The target is flagellar protein FlbD from Eubacteriales, possibly a single domain of it: MIFLTKLDGKEFLLNELMIESVTETPDTVITLSNGHTYIVRESMKELQNKILEYNRRRRRFGRKAAADGQEPLT

The starting binder is an antibody Fv: VH: QVQLVQSGAEMKKPGSSVKVSCKASGGTFSNSRIDWVRQAPGQGLEWMGGIYINYGYPKYAEKFQGRLTITADRATNTAYMELSSLRFEDTAIYYCARLKIIDNIPIHFDYWGQGTLVTVSS VL: DIVMTQSPLSLPVTPGEPASISCRSNQSPGSINGNTYLNWYLQRPGQSPQVLIYFVSNRAPGVPDRFSGSGSGTDFTLKISRVEAEDVGVYYCMQAGPGQYTFGPGTKVDIK

Co-folded model of the target and the binder:
């Protein structure tokens, strides 16, 4: 889950696995796999960086759990 | 019902600035974006940028970054553009237009102002 | 940089006959929720632009059904099935791409 900012400045938490596409036309428009759309203040690059950072933290946490003999969550 | 009314023609010298207004009336503008498009004499249309009036949130074409400022006055539903460091090639008709947005999907420019002629000459 | 072209740049027409305008891009338009962001605008002499077609093929409210749009990828077409005198003006295609709107150079439609 990543924090994003709507046009009115309010934050919301998005399940990034549901993202089907992102375009910057010139608004950043996120289309979800369920057909819902969001216009967000973040640029497409900022969104990509948030997803990459989130995935890096998950992967590090999961690797640590696997090294302790625990099954990683996913 | 929606109407966009722009300020009058301007005569400017190179190196100066111009500020053009666009007053929106006759509708709901809570999600409205007002964009600026210019047209040099005998030339095509060129998108410059836009602003969400209620949020004061501007967008700019890269070409104009640094010398274009777009602002809004929410109380009067008026958008403004200010173009600085004017050159002869900035001589154009400047249009404002409303971007229609339905269910967070930007669609098209459905209403246009009458245009404002800006002439840059010595 | 997005480069758009239109063909022809000047199109003399006879009223009652069909007309066809091509729009081509070096890059596909942006897509929003499965809709390709390629629009058509008409600027009649001395007037502000007005929208004709949005998302490739949808007519804006009040636009006569003699106007139709089609295309995909980087190639798009506006057709007028039977040209009328009021159709004189300059036709612009427009795409939304990374960070901007880009208009084509325009096609001037005049009566022969």
């Amino acid at each position: 889950m990543i924090f994003l900012t709507k046009l009115d400045g309010k934050e919301f938490l998005l399940n990034e696995l549901m993202i089907e596409s992102v375009t910057e036309t010139p608004d950043t428009v996120i289309t979800l796999s369920n057909g819902h759309t969001y216009i967000v203040r973040e640029s497409m690059k900022e969104l990509q960086n948030k997803i990459l950072e989130y995935n890096r933290r998950r992967r590090r946490f999961g690797r640590k759990a696997a090294a302790d003999g625990q099954e990683p969550l996913t | 019902q929606v109407q966009l009314v722009q300020s009058g023609a301007e005569m400017k010298k190179p190196g100066s600035s111009v500020k053009v207004s666009c007053k929106a009336s006759g509708g709901t503008f809570s999600n409205s974006r007002i964009d600026w498009v210019r047209q040099a004499p005998g030339q095509g249309l060129e998108w410059m940028g836009g602003i969400y009036i209620n949020y004061g949130y501007p967008k700019y074409a890269e070409k104009f970054q640094g010398r274009l400022t777009i602002t809004a006055d929410r109380a009067t539903n008026t958008a403004y553009m200010e173009l600085s460091s004017l050159r002869f090639e900035d001589t154009a008709i400047y249009y404002c237009a409303r971007l229609k947005i339905i269910d967070n999907i930007p669609i098209h420019f459905d209403y246009w102002g009458q245009g404002t002629l800006v002439t840059v000459s010595s | 940089d997005i480069v758009m072209t239109q063909s022809p740049l000047s199109l003399p027409v006879t009223p009652g006959e069909p007309a066809s305008i091509s729009c081509r891009s070096n890059q596909s338009p942006g897509s929003i929720n499965g809709n390709t962001y390629l629009n058509w605008y008409l600027q009649r002499p001395g007037q502000s632009p007005q929208v004709l077609i949005y998302f490739v093929s949808n007519r804006a409210p009040g636009v006569p059904d003699r106007f139709s749009g089609s295309g995909s990828g980087t190639d798009f077409t506006l057709k007028i099935s039977r040209v009328e005198a009021e159709d004189v003006g300059v036709y612009y295609c427009m795409q939304a791409g990374p960070g901007q709107y880009t208009f084509g150079p325009g096609t001037k439609v005049d009566i022969k």

The site combines strand residues, including E24, T25, T37 and I39, with loops carrying L7, D8, P26, D27 and R41. Binder residues are marked heavy or light and numbered sequentially along each chain; unmarked residues are the target's. All structures and outcomes are computed predictions, and none has been checked by experiment. Each design is made from and compared with the working design, the best so far, and only improvements carry forward.

## Design 1

Heavy Y52 and heavy Y57 both touch L7, and hydrogen-bond to D27 and the R41 backbone, respectively. Light G97 grazes E24 and T25. Is predicted binding better or worse with heavy Y52F/Y57P and light G97A?

Result: Better, and all three carry forward. The pose shifts: heavy F52 meets L7 and R41, heavy P57 meets E46, and light A97 stays peripheral. Heavy N31 and heavy N54 gain hydrogen bonds to the D8 backbone and R41, perhaps outweighing contacts lost elsewhere.

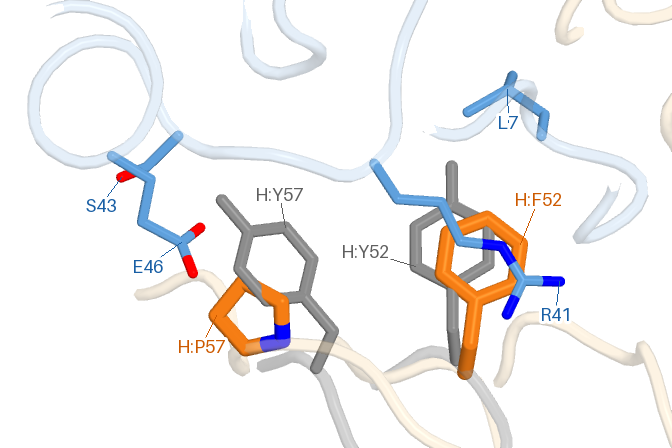
Heavy Y52F/Y57P near L7, R41, S43 and E46, with the old binder overlaid on the new pose, old side chains gray, new ones orange and target residues blue. Dashes in these pictures mark polar contacts in a single prediction; a bond that most other predictions lack is treated as absent in the text.

## Design 2

Heavy P57 touches E46, light N33 grazes T37, and light Y101 rests on P26 while hydrogen-bonding to D27. Where does heavy P57H with light N33Q/Y101I stand in predicted binding?

Result: Far behind the working design. No reliable pose emerges, so contacts cannot explain the loss.

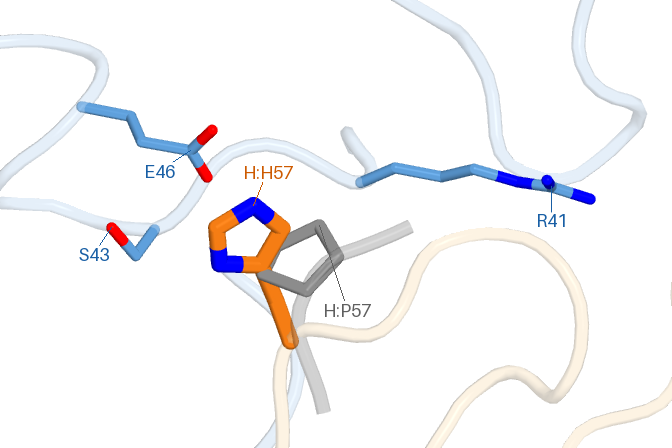
Heavy P57H near R41, S43 and E46.

## Design 3

Heavy F52 lies against L7 and R41, and heavy P57 against E46. Is the reversion heavy F52Y/P57Y expected to keep, gain or lose binding?

Result: Likely to lose binding. The tyrosines recover their original contacts, but hydrogen bonds from heavy N54 to R41 and heavy K59 to the P26 backbone disappear. Light A97 remains, so it cannot alone account for the earlier gain.

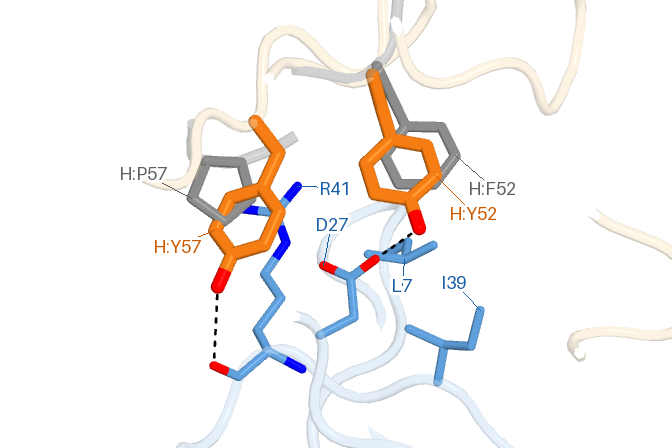
Heavy F52Y/P57Y near L7, D27, I39 and R41, with the old binder overlaid on the new pose.

## Design 4

Heavy S30 makes no consistent target contact. Would you expect heavy S30R to loosen the hold?

Result: No, the predicted hold is about unchanged. Arginine finds no steady partner either, which probably explains why.

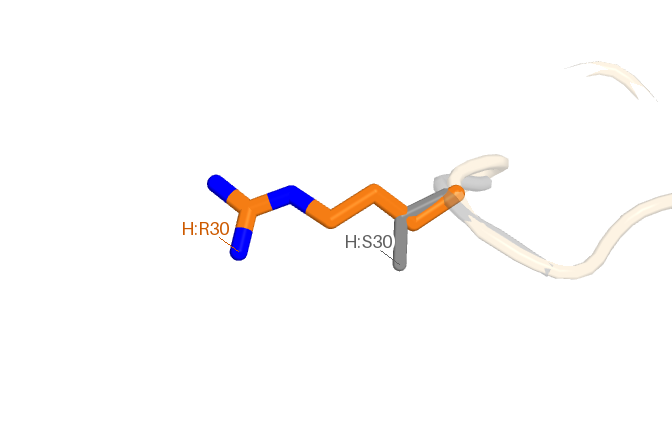
Heavy S30R, with no target residue close enough to draw.

## Design 5

Heavy R33 forms a salt bridge with D27. Heavy N104 touches K6 and D8 and hydrogen-bonds to the L7 and D8 backbone. Is the target predicted to be bound less tightly after heavy R33K/N104L?

Result: Yes, far less tightly. Lysine keeps the bridge and leucine the packing, but leucine's side chain cannot hydrogen-bond. That may be the cost, though neither mutation is isolated.

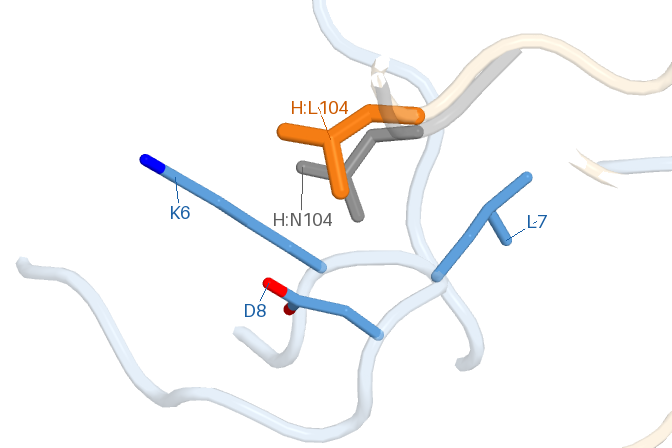
Heavy N104L near K6, L7 and D8.

## Design 6

Heavy P57 sits against E46. Would heavy P57R lose grip in the model?

Result: No, the modelled grip stays about the same. Arginine adds a salt bridge with E46, possibly offset by the cost of shedding water and ordering a flexible side chain.

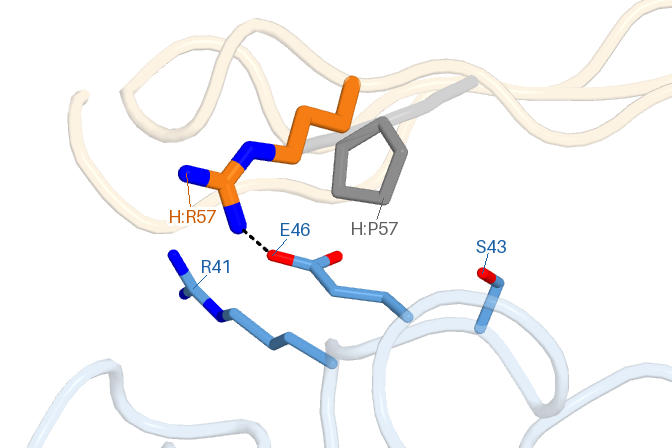
Heavy P57R near R41, S43 and E46.

## Design 7

Heavy R33 pairs with D27, and heavy N104 bonds to the L7 and D8 backbone. Is predicted binding better or worse with heavy R33H/N104D?

Result: Far worse, with no dependable pose to inspect. Mostly neutral histidine may serve D27 poorly, and aspartate may repel D8.

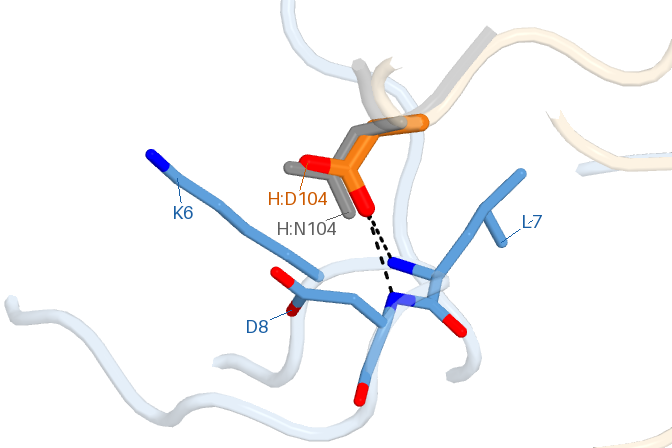
Heavy N104D near K6, L7 and D8.

## Design 8

Light Y101 covers P26 and hydrogen-bonds to D27. Where does light Y101R stand in predicted binding?

Result: Behind the working design. Arginine forms a salt bridge with D27, but the P26 packing goes, as does light G99's backbone bond with E24. Charge pairing apparently cannot replace the ring.

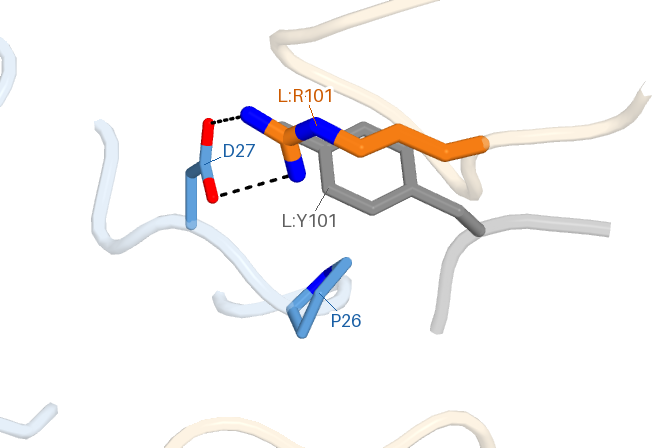
Light Y101R near P26 and D27.

## Design 9

Heavy Y55 bonds to R41 through its own backbone, while heavy N104 holds the L7 and D8 backbone. Is heavy Y55L/N104K expected to keep, gain or lose binding?

Result: Likely to lose binding. Leucine preserves the R41 bond. Lysine loses asparagine's hydrogen bonds and brings positive charge near K6, making it the likelier cause.

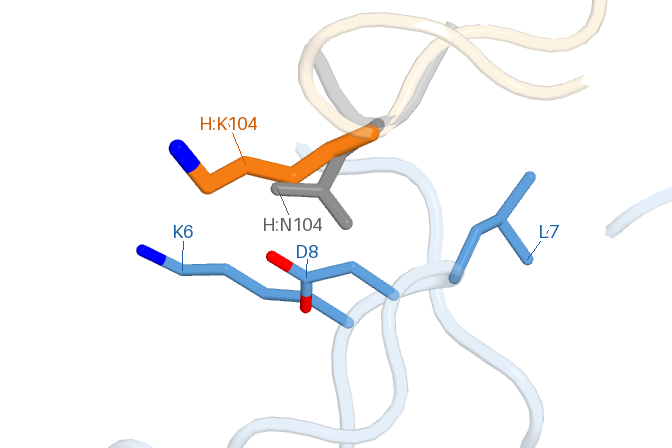
Heavy N104K near K6, L7 and D8.

## Design 10

Heavy N31 hydrogen-bonds to the D8 backbone. Would you expect heavy N31I to loosen the hold?

Result: No, the predicted hold is much the same. Isoleucine only brushes D8 and R41, suggesting that this hydrogen bond is dispensable.

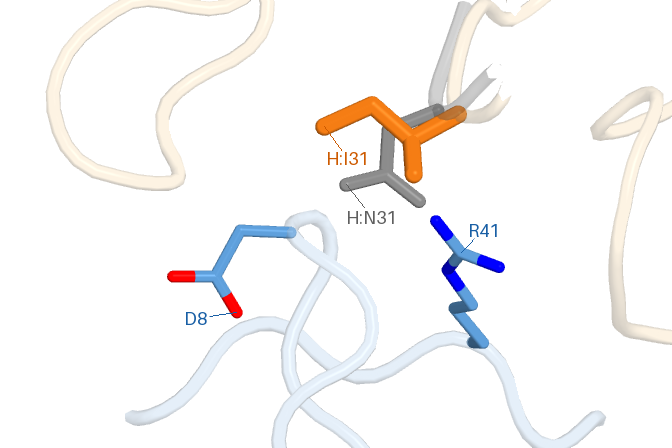
Heavy N31I near D8 and R41.

## Design 11

Heavy F52 contacts L7 and R41, and light N33 just reaches T37. Is the target predicted to be bound less tightly after heavy F52L with light N33Q?

Result: Yes, less tightly. Glutamine still just reaches T37, whereas leucine gives up L7 and heavy N54 loses its R41 bond. Removing the broad aromatic ring probably matters more.

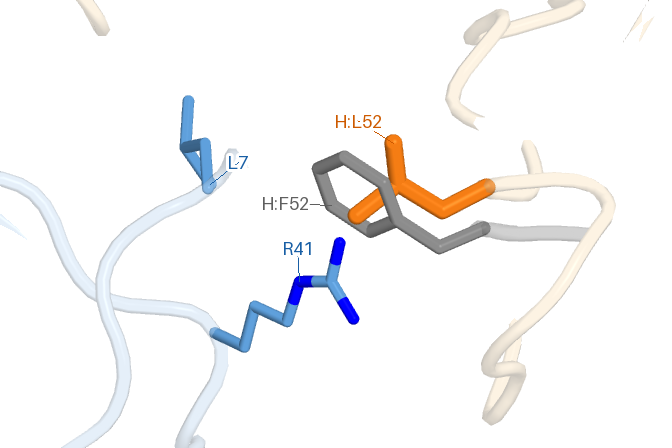
Heavy F52L near L7 and R41.

## Design 12

Heavy K59 hydrogen-bonds to T28 and the P26 backbone, and heavy N104 to the L7 and D8 backbone. Light Q100 skims P26. Would heavy K59M/N104Y with light Q100A lose grip in the model?

Result: Yes, the modelled grip loosens. Methionine touches P26 and D27 without hydrogen bonds, tyrosine bonds instead to H36 and the T37 backbone, and alanine still skims P26. The new contacts, including a salt bridge from heavy D103 to K6, seem not to repay the lost bonds.

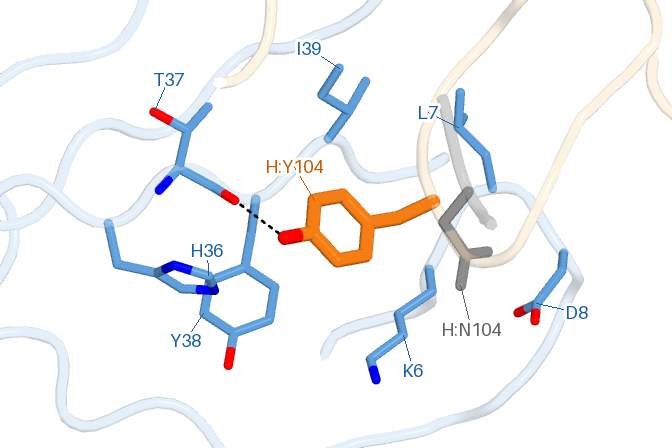
Heavy N104Y near K6, L7, D8 and H36 through I39.

## Design 13

Heavy P106 nestles against L7 and I39, light A96 grazes T25, and light G99 bonds backbone to backbone with E24. Is predicted binding better or worse with heavy P106V and light A96L/G99R?

Result: Far worse. All three replacements make only glancing contacts. The lost hydrophobic packing, the lost backbone bond or altered loop shapes could be responsible.

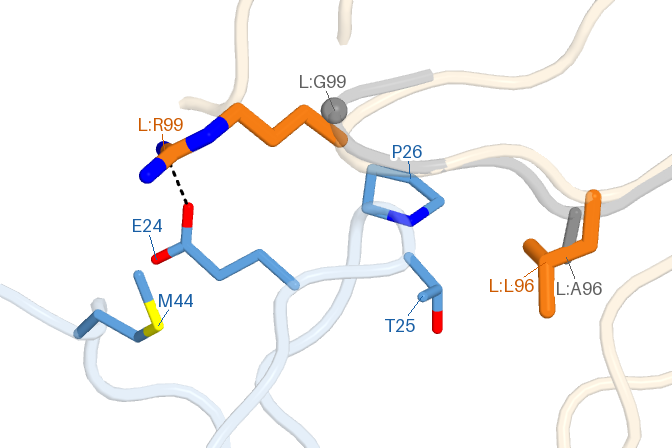
Light A96L/G99R near E24, T25, P26 and M44.

## Design 14

Light Y101 engages both P26 and D27. Where does light Y101E stand in predicted binding?

Result: Far behind the working design. As with arginine, the P26 packing and light G99's E24 bond vanish. Glutamate also puts negative charge beside D27, plausibly explaining the larger loss.

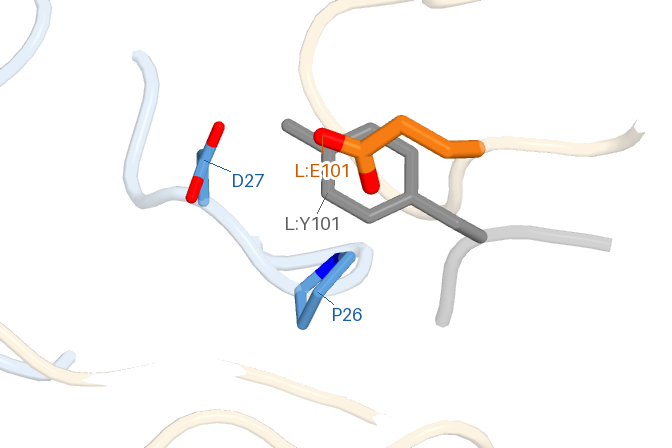
Light Y101E near P26 and D27.

## Design 15

Heavy P57 touches E46, while light G30 has no stable contact. Is heavy P57F with light G30P expected to keep, gain or lose binding?

Result: Likely to gain binding, and both carry forward. Phenylalanine spreads across R41, E42 and E46, proline meets T25, and light I32 gains contact with V29. Broader packing probably helps, though either mutation could be responsible.

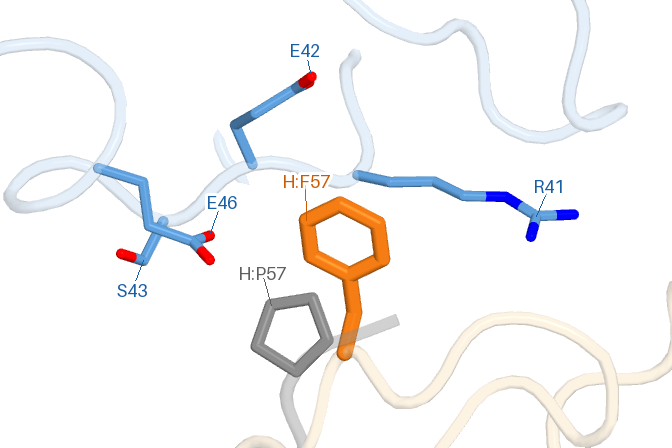
Heavy P57F near R41, E42, S43 and E46.

## Design 16

Heavy Y55 now only brushes R41. Would you expect heavy Y55D to loosen the hold?

Result: No, the predicted hold tightens, and the mutation is kept. Aspartate settles against R41 in a salt bridge, the likely source of the gain.

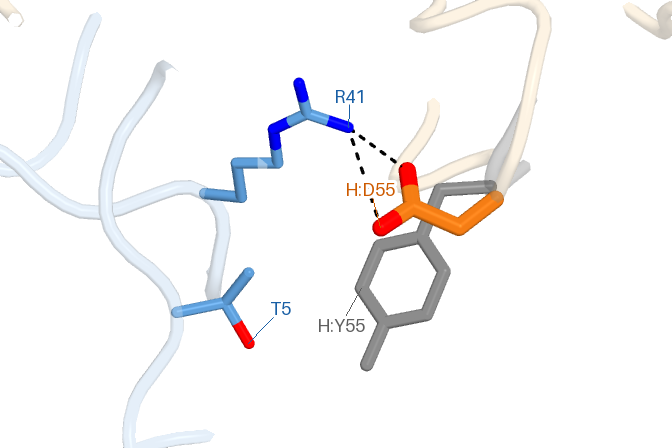
Heavy Y55D near T5 and R41.

## The final design

Design 16 is the best overall, with a confidently modelled interface and far better predicted binding than the start. It carries heavy Y52F/Y55D/Y57F and light G30P/G97A: VH: QVQLVQSGAEMKKPGSSVKVSCKASGGTFSNSRIDWVRQAPGQGLEWMGGIFINDGFPKYAEKFQGRLTITADRATNTAYMELSSLRFEDTAIYYCARLKIIDNIPIHFDYWGQGTLVTVSS VL: DIVMTQSPLSLPVTPGEPASISCRSNQSPPSINGNTYLNWYLQRPGQSPQVLIYFVSNRAPGVPDRFSGSGSGTDFTLKISRVEAEDVGVYYCMQAAPGQYTFGPGTKVDIK

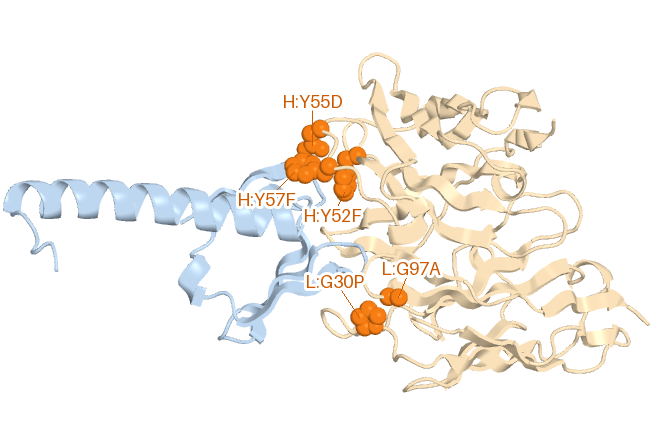
The final complex, with the target pale blue, the binder pale orange and side chains that differ from the start as orange spheres.

Around R41, the predictions favor aspartate at heavy 55, flanked by phenylalanines at heavy 52, reaching L7, and heavy 57, reaching E42 and E46. At P26 and D27, they favor tyrosine at light 101, which supplies both a ring and a hydrogen bond.

They also favor keeping heavy R33 paired with D27, heavy K59 bonded to P26, and a small, neutral asparagine at heavy 104 for the L7 and D8 backbone. Prolines at heavy 106 and light 30 provide compact packing, and glycine at light 99 suits the E24 backbone. These preferences, like those for the phenylalanines, come from combined mutations and are less certain individually.

The predictions argue against placing like charges beside D27 or K6, and against trading established packing or the hydrogen bonds of heavy N104 for new contacts. An added salt bridge does not by itself ensure better predicted binding.